The target is a bacterial sulfurtransferase of the TusA family: MKPKADHYLDLRGIIPPISLLKVTQMFREMKPNEILEILGRDPDTRTDMFKILPDFAYDLIVMEEMEQDASYRVQVKKRTDIRNK

The starting antibody Fv, with heavy (HC) and light (LC) chains each numbered sequentially: VH: DVQLQESGPSLVKPSQTLSLTCSVTGDSVTRNQWSWIRKFPGNRLEYMGYVSSDGSTSYNPSLKSRISITRDTSKNQYYLDLNSVTTEDTATYYCANRRGNYWGQGTLVTVSA VL: DIVLTQSPATLSVTPGNSVSLSCRASQSIGQLLHWYQQKSHESPRLLIKYADDRLSGIPSRFRGRGRGTRFRLSINSVETEDFGMYFCQQVSKLIPTFGGGTKLEIK

Co-folded model of the target and the binder:
Amino acid sequence: MKPKADHYLDLRGIIPPISLLKVTQMFREMKPNEILEILGRDPDTRTDMFKILPDFAYDLIVMEEMEQDASYRVQVKKRTDIRNK
Amino acid sequence: DVQLQESGPSLVKPSQTLSLTCSVTGDSVTRNQWSWIRKFPGNRLEYMGYVSSDGSTSYNPSLKSRISITRDTSKNQYYLDLNSVTTEDTATYYCANRRGNYWGQGTLVTVSA
Amino acid sequence: DIVLTQSPATLSVTPGNSVSLSCRASQSIGQLLHWYQQKSHESPRLLIKYADDRLSGIPSRFRGRGRGTRFRLSINSVETEDFGMYFCQQVSKLIPTFGGGTKLEIK
């Protein structure tokens, strides 16, 4: 069963520096327990997202590749109470 | 500081259920993704699965319906149940966080008649 | 399924010399690969995350590199405490998988 996300970012067709900015800005503004779904196509941007997000601050819920259009779908859930001060 | 410690039987008979406990200190079992990983004789590592902060689970397809990972938030523990074991399930079992930077010391479980 | 092939299976080295360990993925995984060390009678220890990001407390003689399907872990001037098993792990799928390992042993 796929969880429903609270926020969605479609990064397909967006250049990598802008993609990373959108991801980090959205993640910073998310509330605890919210899920961000990211749809993208660039494997380097996917790697860079995981390098730049604080890995203690989220759970990885979904990571899959879509055979139909060679895109990836990632869901991260922001963890509670680590950053709410 | 986060510490993990496995506990449970060291010997299990074939066809029985292998049940292990991981005790977590220094973090809440509800605030991380917590894993079971095993190392077979011959140094092969297998990632078995994990439980997420909301209690949902993800399992290695090779273990299909034999594996169950659960938790008890009041005891700050999470558990592995592996059903219908055979001698091929003999391994050292580790608990770890999914990120892989905290590990228990491992517990050897032997499956034999 | 993503298969990680580590080579060589065993690598013998005299302390002070440098080595390079190989991990090859059956399909591209970007840089979603970690390196672990496991010494005798110890638990695995995460050394490098995301191909080249060394964890705090890991000596600078360990260096990871690679992208796509080919990855290497270099150890400059191997020290006696470095002997043991080294595993690569792909993290491009929800359930990670490990390579078969390289045993680093004294020559």
């Amino acid at each position: 069963m796929k969880p429903k996300a609270d926020h969605y970012l479609d990064l397909r067709g967006i250049i990598p520096p802008i993609s990373l900015l959108k991801v980090t800005q959205m993640f910073r503004e998310m509330k605890p327990n919210e899920i961000l779904e990211i749809l993208g196509r660039d494997p380097d941007t996917r790697t860079d997202m995981f390098k730049i997000l604080p890995d203690f601050a989220y759970d990885l819920i979904v990571m899959e590749e879509m055979e139909q259009d060679a895109s990836y779908r990632v869901q991260v859930k922001k963890r509670t109470d680590i950053r709410n001060k | 500081d986060v510490q993990l410690q496995e506990s449970g039987p060291s010997l299990v008979k074939p066809s029985q259920t292998l049940s292990l406990t991981c005790s977590v200190t220094g973090d809440s079992v509800t605030r991380n993704q917590w894993s079971w990983i095993r190392k077979f004789p011959g140094n092969r590592l297998e990632y078995m699965g994990y439980v997420s902060s909301d209690g949902s689970t993800s399992y290695n397809p090779s273990l299909k319906s034999r594996i169950s990972i659960t938790r008890d938030t009041s005891k700050n523990q999470y558990y592995l149940d592996l059903n219908s074991v055979t001698t091929e399930d003999t391994a050292t079992y580790y608990c770890a966080n999914r990120r892989g930077n905290y590990w228990g010391q491992g517990t050897l479980v032997t499956v034999s008649a | 399924d993503i298969v990680l092939t580590q080579s060589p299976a065993t690598l013998s080295v005299t302390p002070g010399n440098s080595v390079s360990l190989s991990c090859r993925a059956s399909q591209s995984i970007g840089q979603l690969l970690h390196w672990y060390q496991q010494k005798s009678h110890e638990s695995p220890r995460l050394l490098i995350k995301y191909a080249d990001d060394r964890l705090s407390g890991i000596p600078s003689r360990f260096r990871g590199r690679g992208r796509g399907t080919r990855f290497r872990l270099s150890i400059n001037s191997v020290e006696t405490e470095d002997f043991g098993m080294y595993f690569c792990q792909q993290v491009s799928k929800l359930i990670p998988t490990f390579g078969g390992g390289t045993k680093l042993e004294i020559k």

All structures and substitution effects here are inferred from computational predictions, not measured.

## Design 1: LC L94G

With LC L94G in CDR-L3, predicted binding is far weaker than at the start. The leucine rests against target L60, I61 and V62. Glycine has no side chain to cover this hydrophobic stretch, a likely cause, though the new complex cannot be modelled reliably.

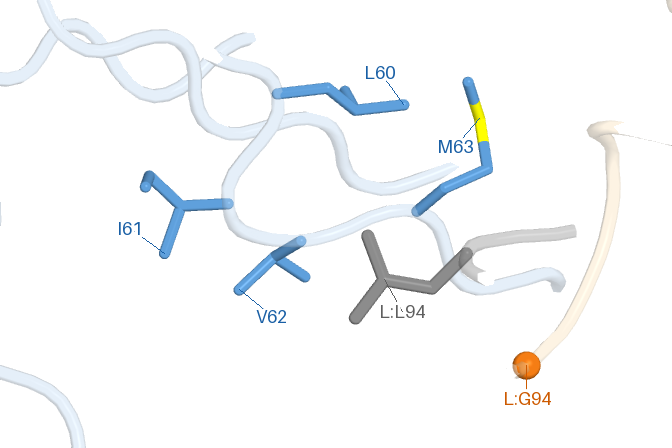
LC L94G beside target L60, I61, V62 and M63, with the old side chain gray, the new orange and the target blue. Each close-up shows one of several predicted models, with close polar atoms joined by dashes; the discussion ignores those that don't recur across predictions.

## Design 2: LC Y50Q, S92A

Pairing LC Y50Q in CDR-L2 with LC S92A in CDR-L3 ranks lower. The tyrosine lies against target F50 and K51. Glutamine keeps the K51 contact but trades packing on F50 for a backbone hydrogen bond, perhaps a poor exchange. LC 92 only grazes the target either way.

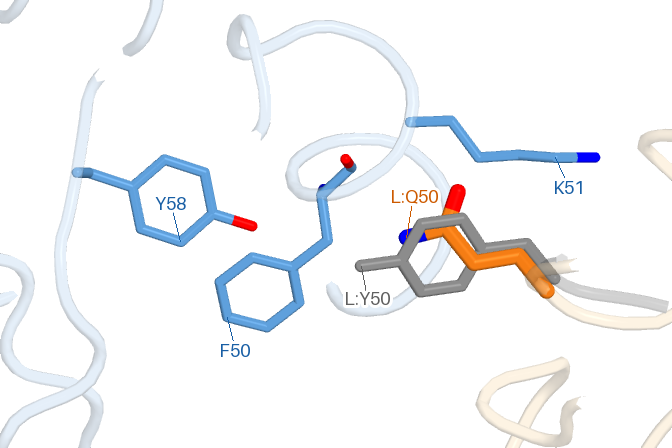
LC Y50Q near target F50, K51 and Y58.

## Design 3: HC R99N

HC R99N in CDR-H3 is a predicted gain and becomes the working design. Arginine's packing and salt bridge with target D55 give way to a hydrogen bond to its backbone. HC N32 now packs against target R79, while LC Q31 loses its hydrogen bond to target K51. Removing positive charge near R79 may be what helps.

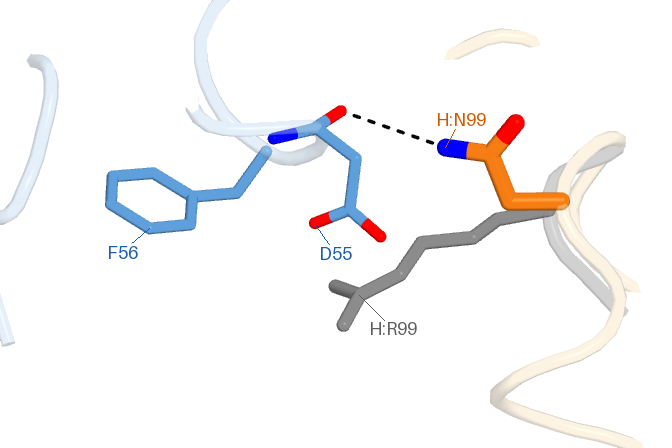
HC R99N beside target D55 and F56.

## Design 4: HC Y50F, S58T

Together, HC Y50F and S58T in CDR-H2 rank higher, and both are kept. HC 50 just brushes target L60 before and after, and HC 58 has no stable contact, so local contacts don't explain it. Elsewhere, the HC R31 backbone bonds to target R79 and HC R98 packs against target L60, while LC L94 loses target V62.

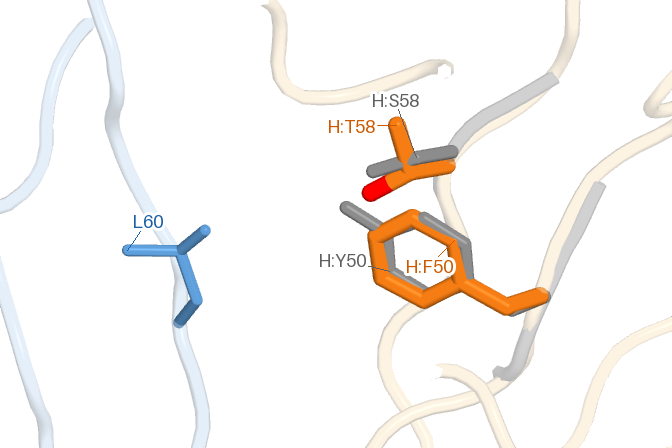
HC Y50F and S58T with target L60.

## Design 5: HC N32G, N99E, N101F

Combining HC N32G in CDR-H1 with HC N99E and N101F in CDR-H3 gives higher predicted affinity, and all three join the working design. Glycine gives up asparagine's hydrogen bond and packing with target R79, but HC E99 forms a salt bridge to that arginine. HC F101 and Y102 settle against target F56, HC R31 against target T80, and HC Q33 against target L60, although R31 loses its backbone bond to R79.

The two CDR-H3 asparagines only skim target D55 beforehand, so a charge pair and aromatic packing plausibly use these positions better. No single substitution can take the credit.

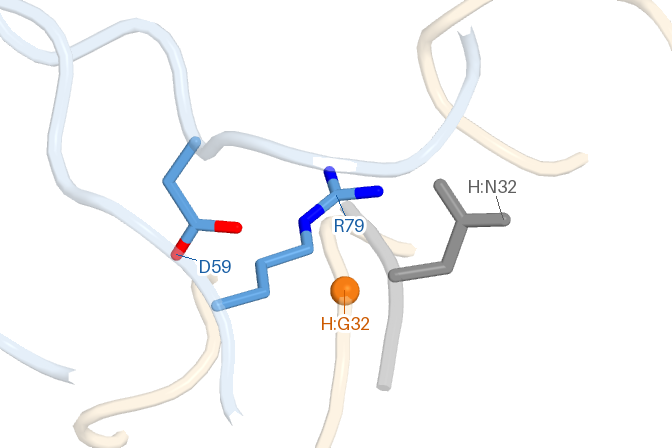
HC N32G near target D59 and R79.

## Design 6: LC L32Y

LC L32Y in CDR-L1 is expected to reduce affinity. Leucine contacts target R46 and T47; tyrosine keeps both, hydrogen-bonds to R46 and reaches target F50 and M63. HC R31 loses its packing against target T80, but the contacts give no clear explanation.

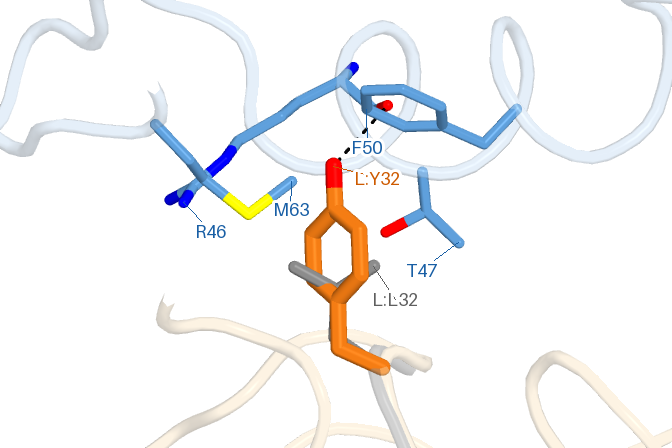
LC L32Y among target R46, T47, F50 and M63.

## Design 7: HC G32D, Q33E

HC G32D with Q33E in CDR-H1 ranks far lower. Both acids form salt bridges with target R79, and the aspartate also with target R83. However, HC E33 puts negative charge beside target D59, HC E99 sits near target D55, and HC R31 lets go of target T80 and I82. These costs probably outweigh the new bridges.

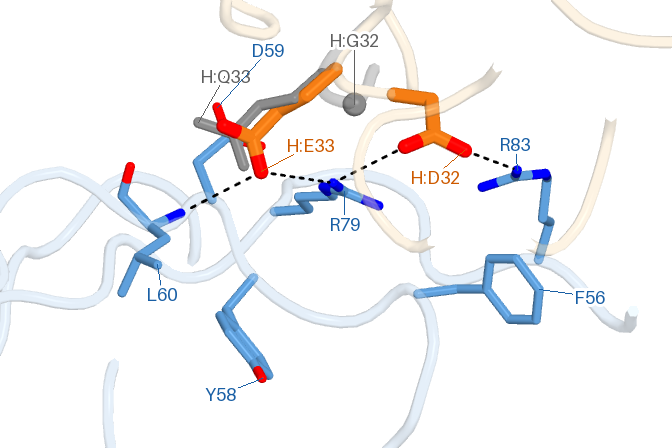
HC G32D and Q33E near target D59, L60, R79 and R83.

## Design 8: HC G32D, E99R, F101N

With HC G32D, E99R and F101N, predicted binding is weaker. HC R99 bridges to target D55 and contacts target F56, but brings positive charge near target R79, and HC N101 loses phenylalanine's packing against F56. New salt bridges from HC D32 to R79 and HC D27 to target R83 apparently don't compensate.

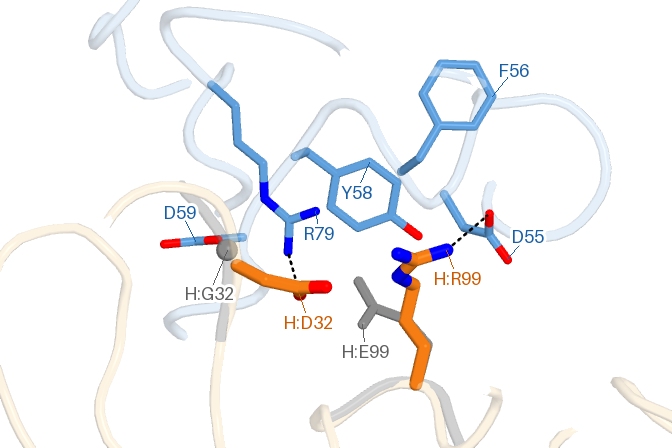
HC E99R and G32D near target D55, F56, D59 and R79.

## Design 9: HC R98L, LC V91A

HC R98L in CDR-H3 plus LC V91A in CDR-L3 brings a large predicted loss. The arginine packs against target L60, despite lying near target R79, whereas the valine hardly reaches target M63. That makes HC R98L the likelier cause, but there is no dependable model of the complex to check.

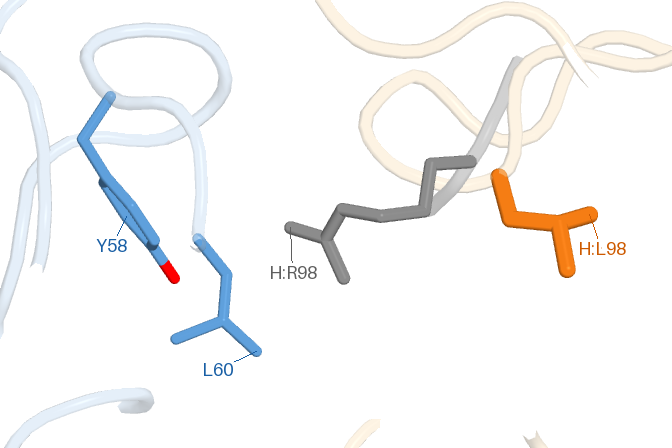
HC R98L beside target Y58 and L60.

## Design 10: LC L94Y

For LC L94Y, predicted affinity is much lower. Leucine fits against target L60, I61 and M63, while the tyrosine variant's placement is uncertain. Taken with glycine, this suggests that the patch needs a medium-sized hydrophobic side chain.

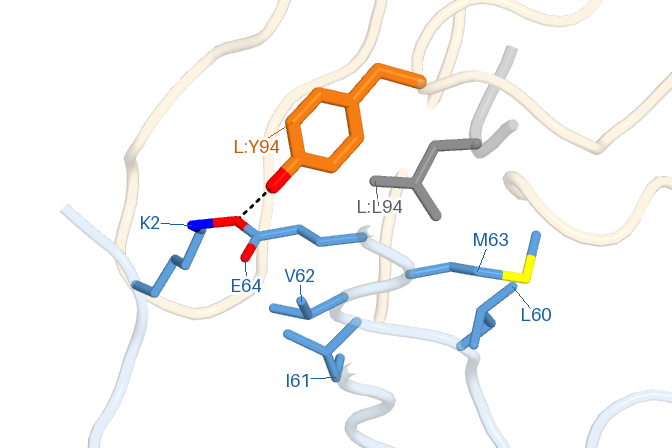
LC L94Y near target L60, I61, V62 and M63.

## Design 11: LC V91L, L94I

LC V91L with L94I ranks about the same and is not carried forward. Isoleucine holds target L60 and M63 but not I61, LC 91 stays marginal, and HC E99 adds contact with target F56. An aliphatic side chain of leucine's size seems acceptable at LC 94.

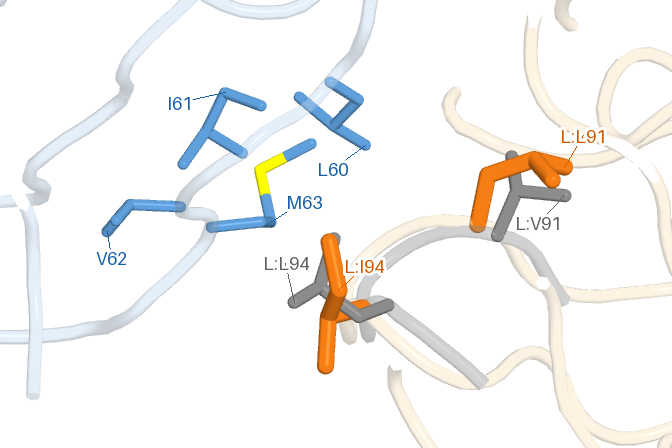
LC L94I and V91L beside target L60, I61, V62 and M63.

## Design 12: HC S53T, E99R

HC S53T in CDR-H2, combined with HC E99R, is expected to reduce affinity sharply. Serine's two hydrogen bonds to target D59 are replaced by one to target K77. HC 99 swaps its salt bridge from target R79 to D55 and contacts target Y58. Releasing D59 and R79 together may explain the size of the drop.

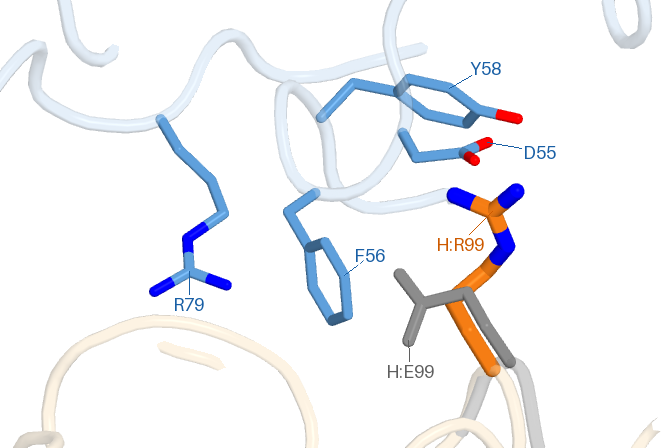
HC E99R among target D55, F56, Y58 and R79.

## Design 13: HC R31L, E99D, Y102I

HC R31L in CDR-H1 with HC E99D and Y102I in CDR-H3 ranks lower. The arginine bonds to the backbone of target F56 and T80 and lies along target R79, T80 and I82; leucine keeps almost none of this. The shorter aspartate misses R79, and isoleucine scarcely meets F56. Any of these could contribute.

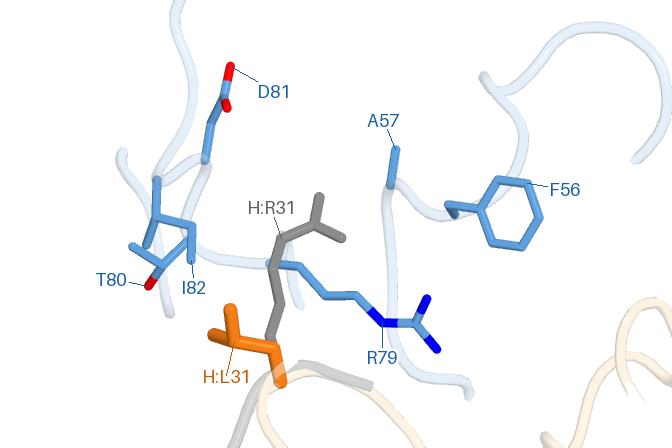
HC R31L near target F56, R79, T80 and I82.

## Design 14: HC S53T, Y102N, LC S92R

HC S53T and Y102N with LC S92R leave predicted binding essentially unchanged, so the working design stays. Here threonine preserves both hydrogen bonds to target D59. HC 102 largely leaves target F56, while LC R92 gains a salt bridge to target E65 but approaches the positive target R46. These effects may cancel.

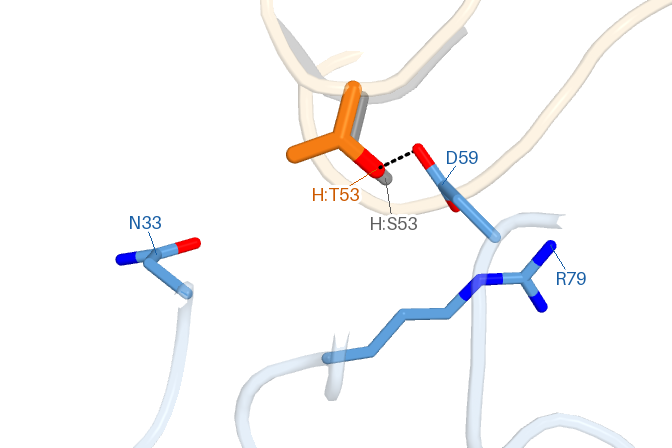
HC S53T near target N33, D59 and R79.

## Design 15: HC D54I, E99D

A large predicted loss follows HC D54I in CDR-H2 with HC E99D. Isoleucine touches target P3 but forfeits the salt bridge to target K77. HC S53 also loses its backbone bond to target D59, and HC R98 its packing against target L60. Since HC D99 still bridges to target R79 here, suspicion falls on HC D54I, though it is not tested alone.

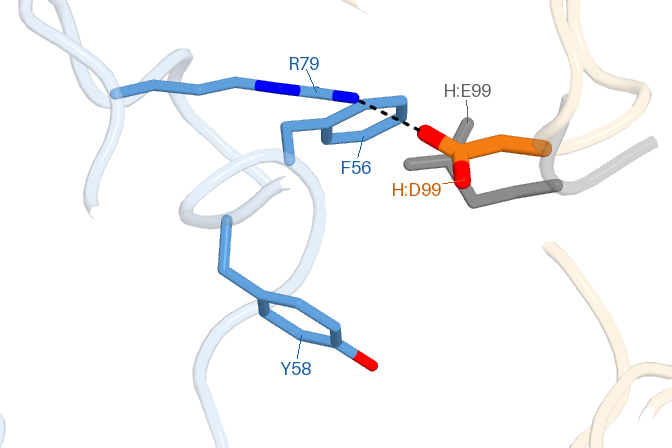
HC E99D near target F56, Y58 and R79.

## Design 16: HC Q33D, S53T

With HC Q33D and S53T, predicted binding is far weaker. Threonine keeps its bonds to target D59. Aspartate bridges to target R79 but loses glutamine's hold on target L60 and sits near D59, while HC R31 releases target T80 and I82. As in design 7, charge repulsion at HC 33 is a plausible cause.

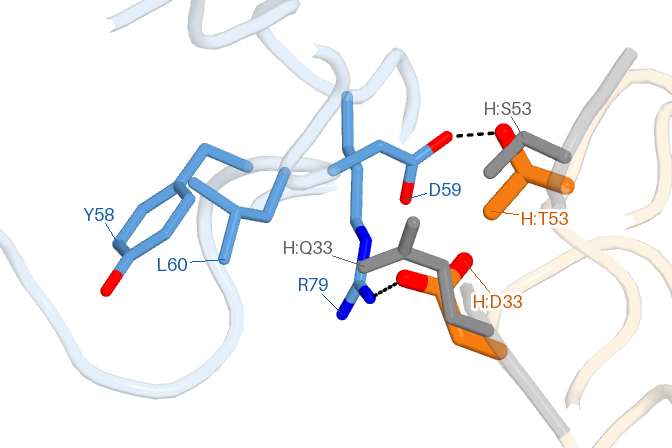
HC Q33D and S53T near target Y58, D59, L60 and R79.

## What the predictions favor

Design 5 is the best overall and ranks far higher than the start, with a confidently predicted interface. It carries HC N32G, Y50F, S58T, R99E and N101F, with the LC unchanged.

Its sequence: VH: DVQLQESGPSLVKPSQTLSLTCSVTGDSVTRGQWSWIRKFPGNRLEYMGFVSSDGSTTYNPSLKSRISITRDTSKNQYYLDLNSVTTEDTATYYCANREGFYWGQGTLVTVSA VL: DIVLTQSPATLSVTPGNSVSLSCRASQSIGQLLHWYQQKSHESPRLLIKYADDRLSGIPSRFRGRGRGTRFRLSINSVETEDFGMYFCQQVSKLIPTFGGGTKLEIK

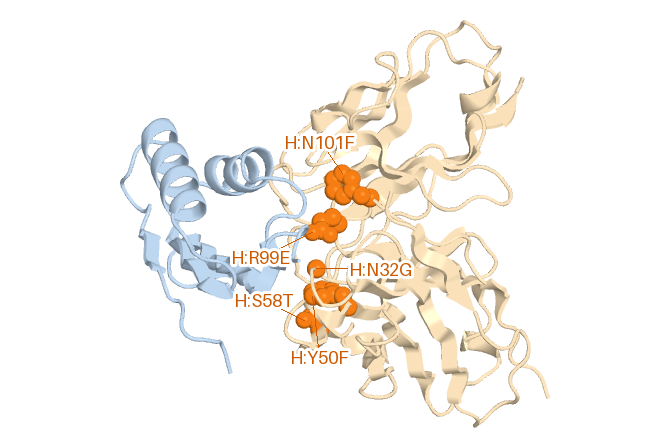
The final complex, with the target pale blue, the binder pale orange and side chains that differ from the start as orange spheres.

The predictions favor leucine or a similar aliphatic residue at LC 94 against target L60 and M63, and aromatic rings at LC 50 against target F50 and K51 and at HC 101 against target F56. Along the target's strands, they favor neutral hydrogen bonding from HC Q33 and S53 around target D59 and L60, an acid at HC 54 for target K77, and HC R98 against L60. Around target R79 and T80, the preferred partners are HC E99 and the long, hydrogen-bonding HC R31. LC K49, D52 and R67 pair with target D55, K51 and D44, respectively, but are untested.

Predicted affinity is lower in designs with glycine or tyrosine at LC 94, tyrosine at LC 32, an acid at HC 33 or arginine at HC 99, so these are best avoided, even where they add contacts.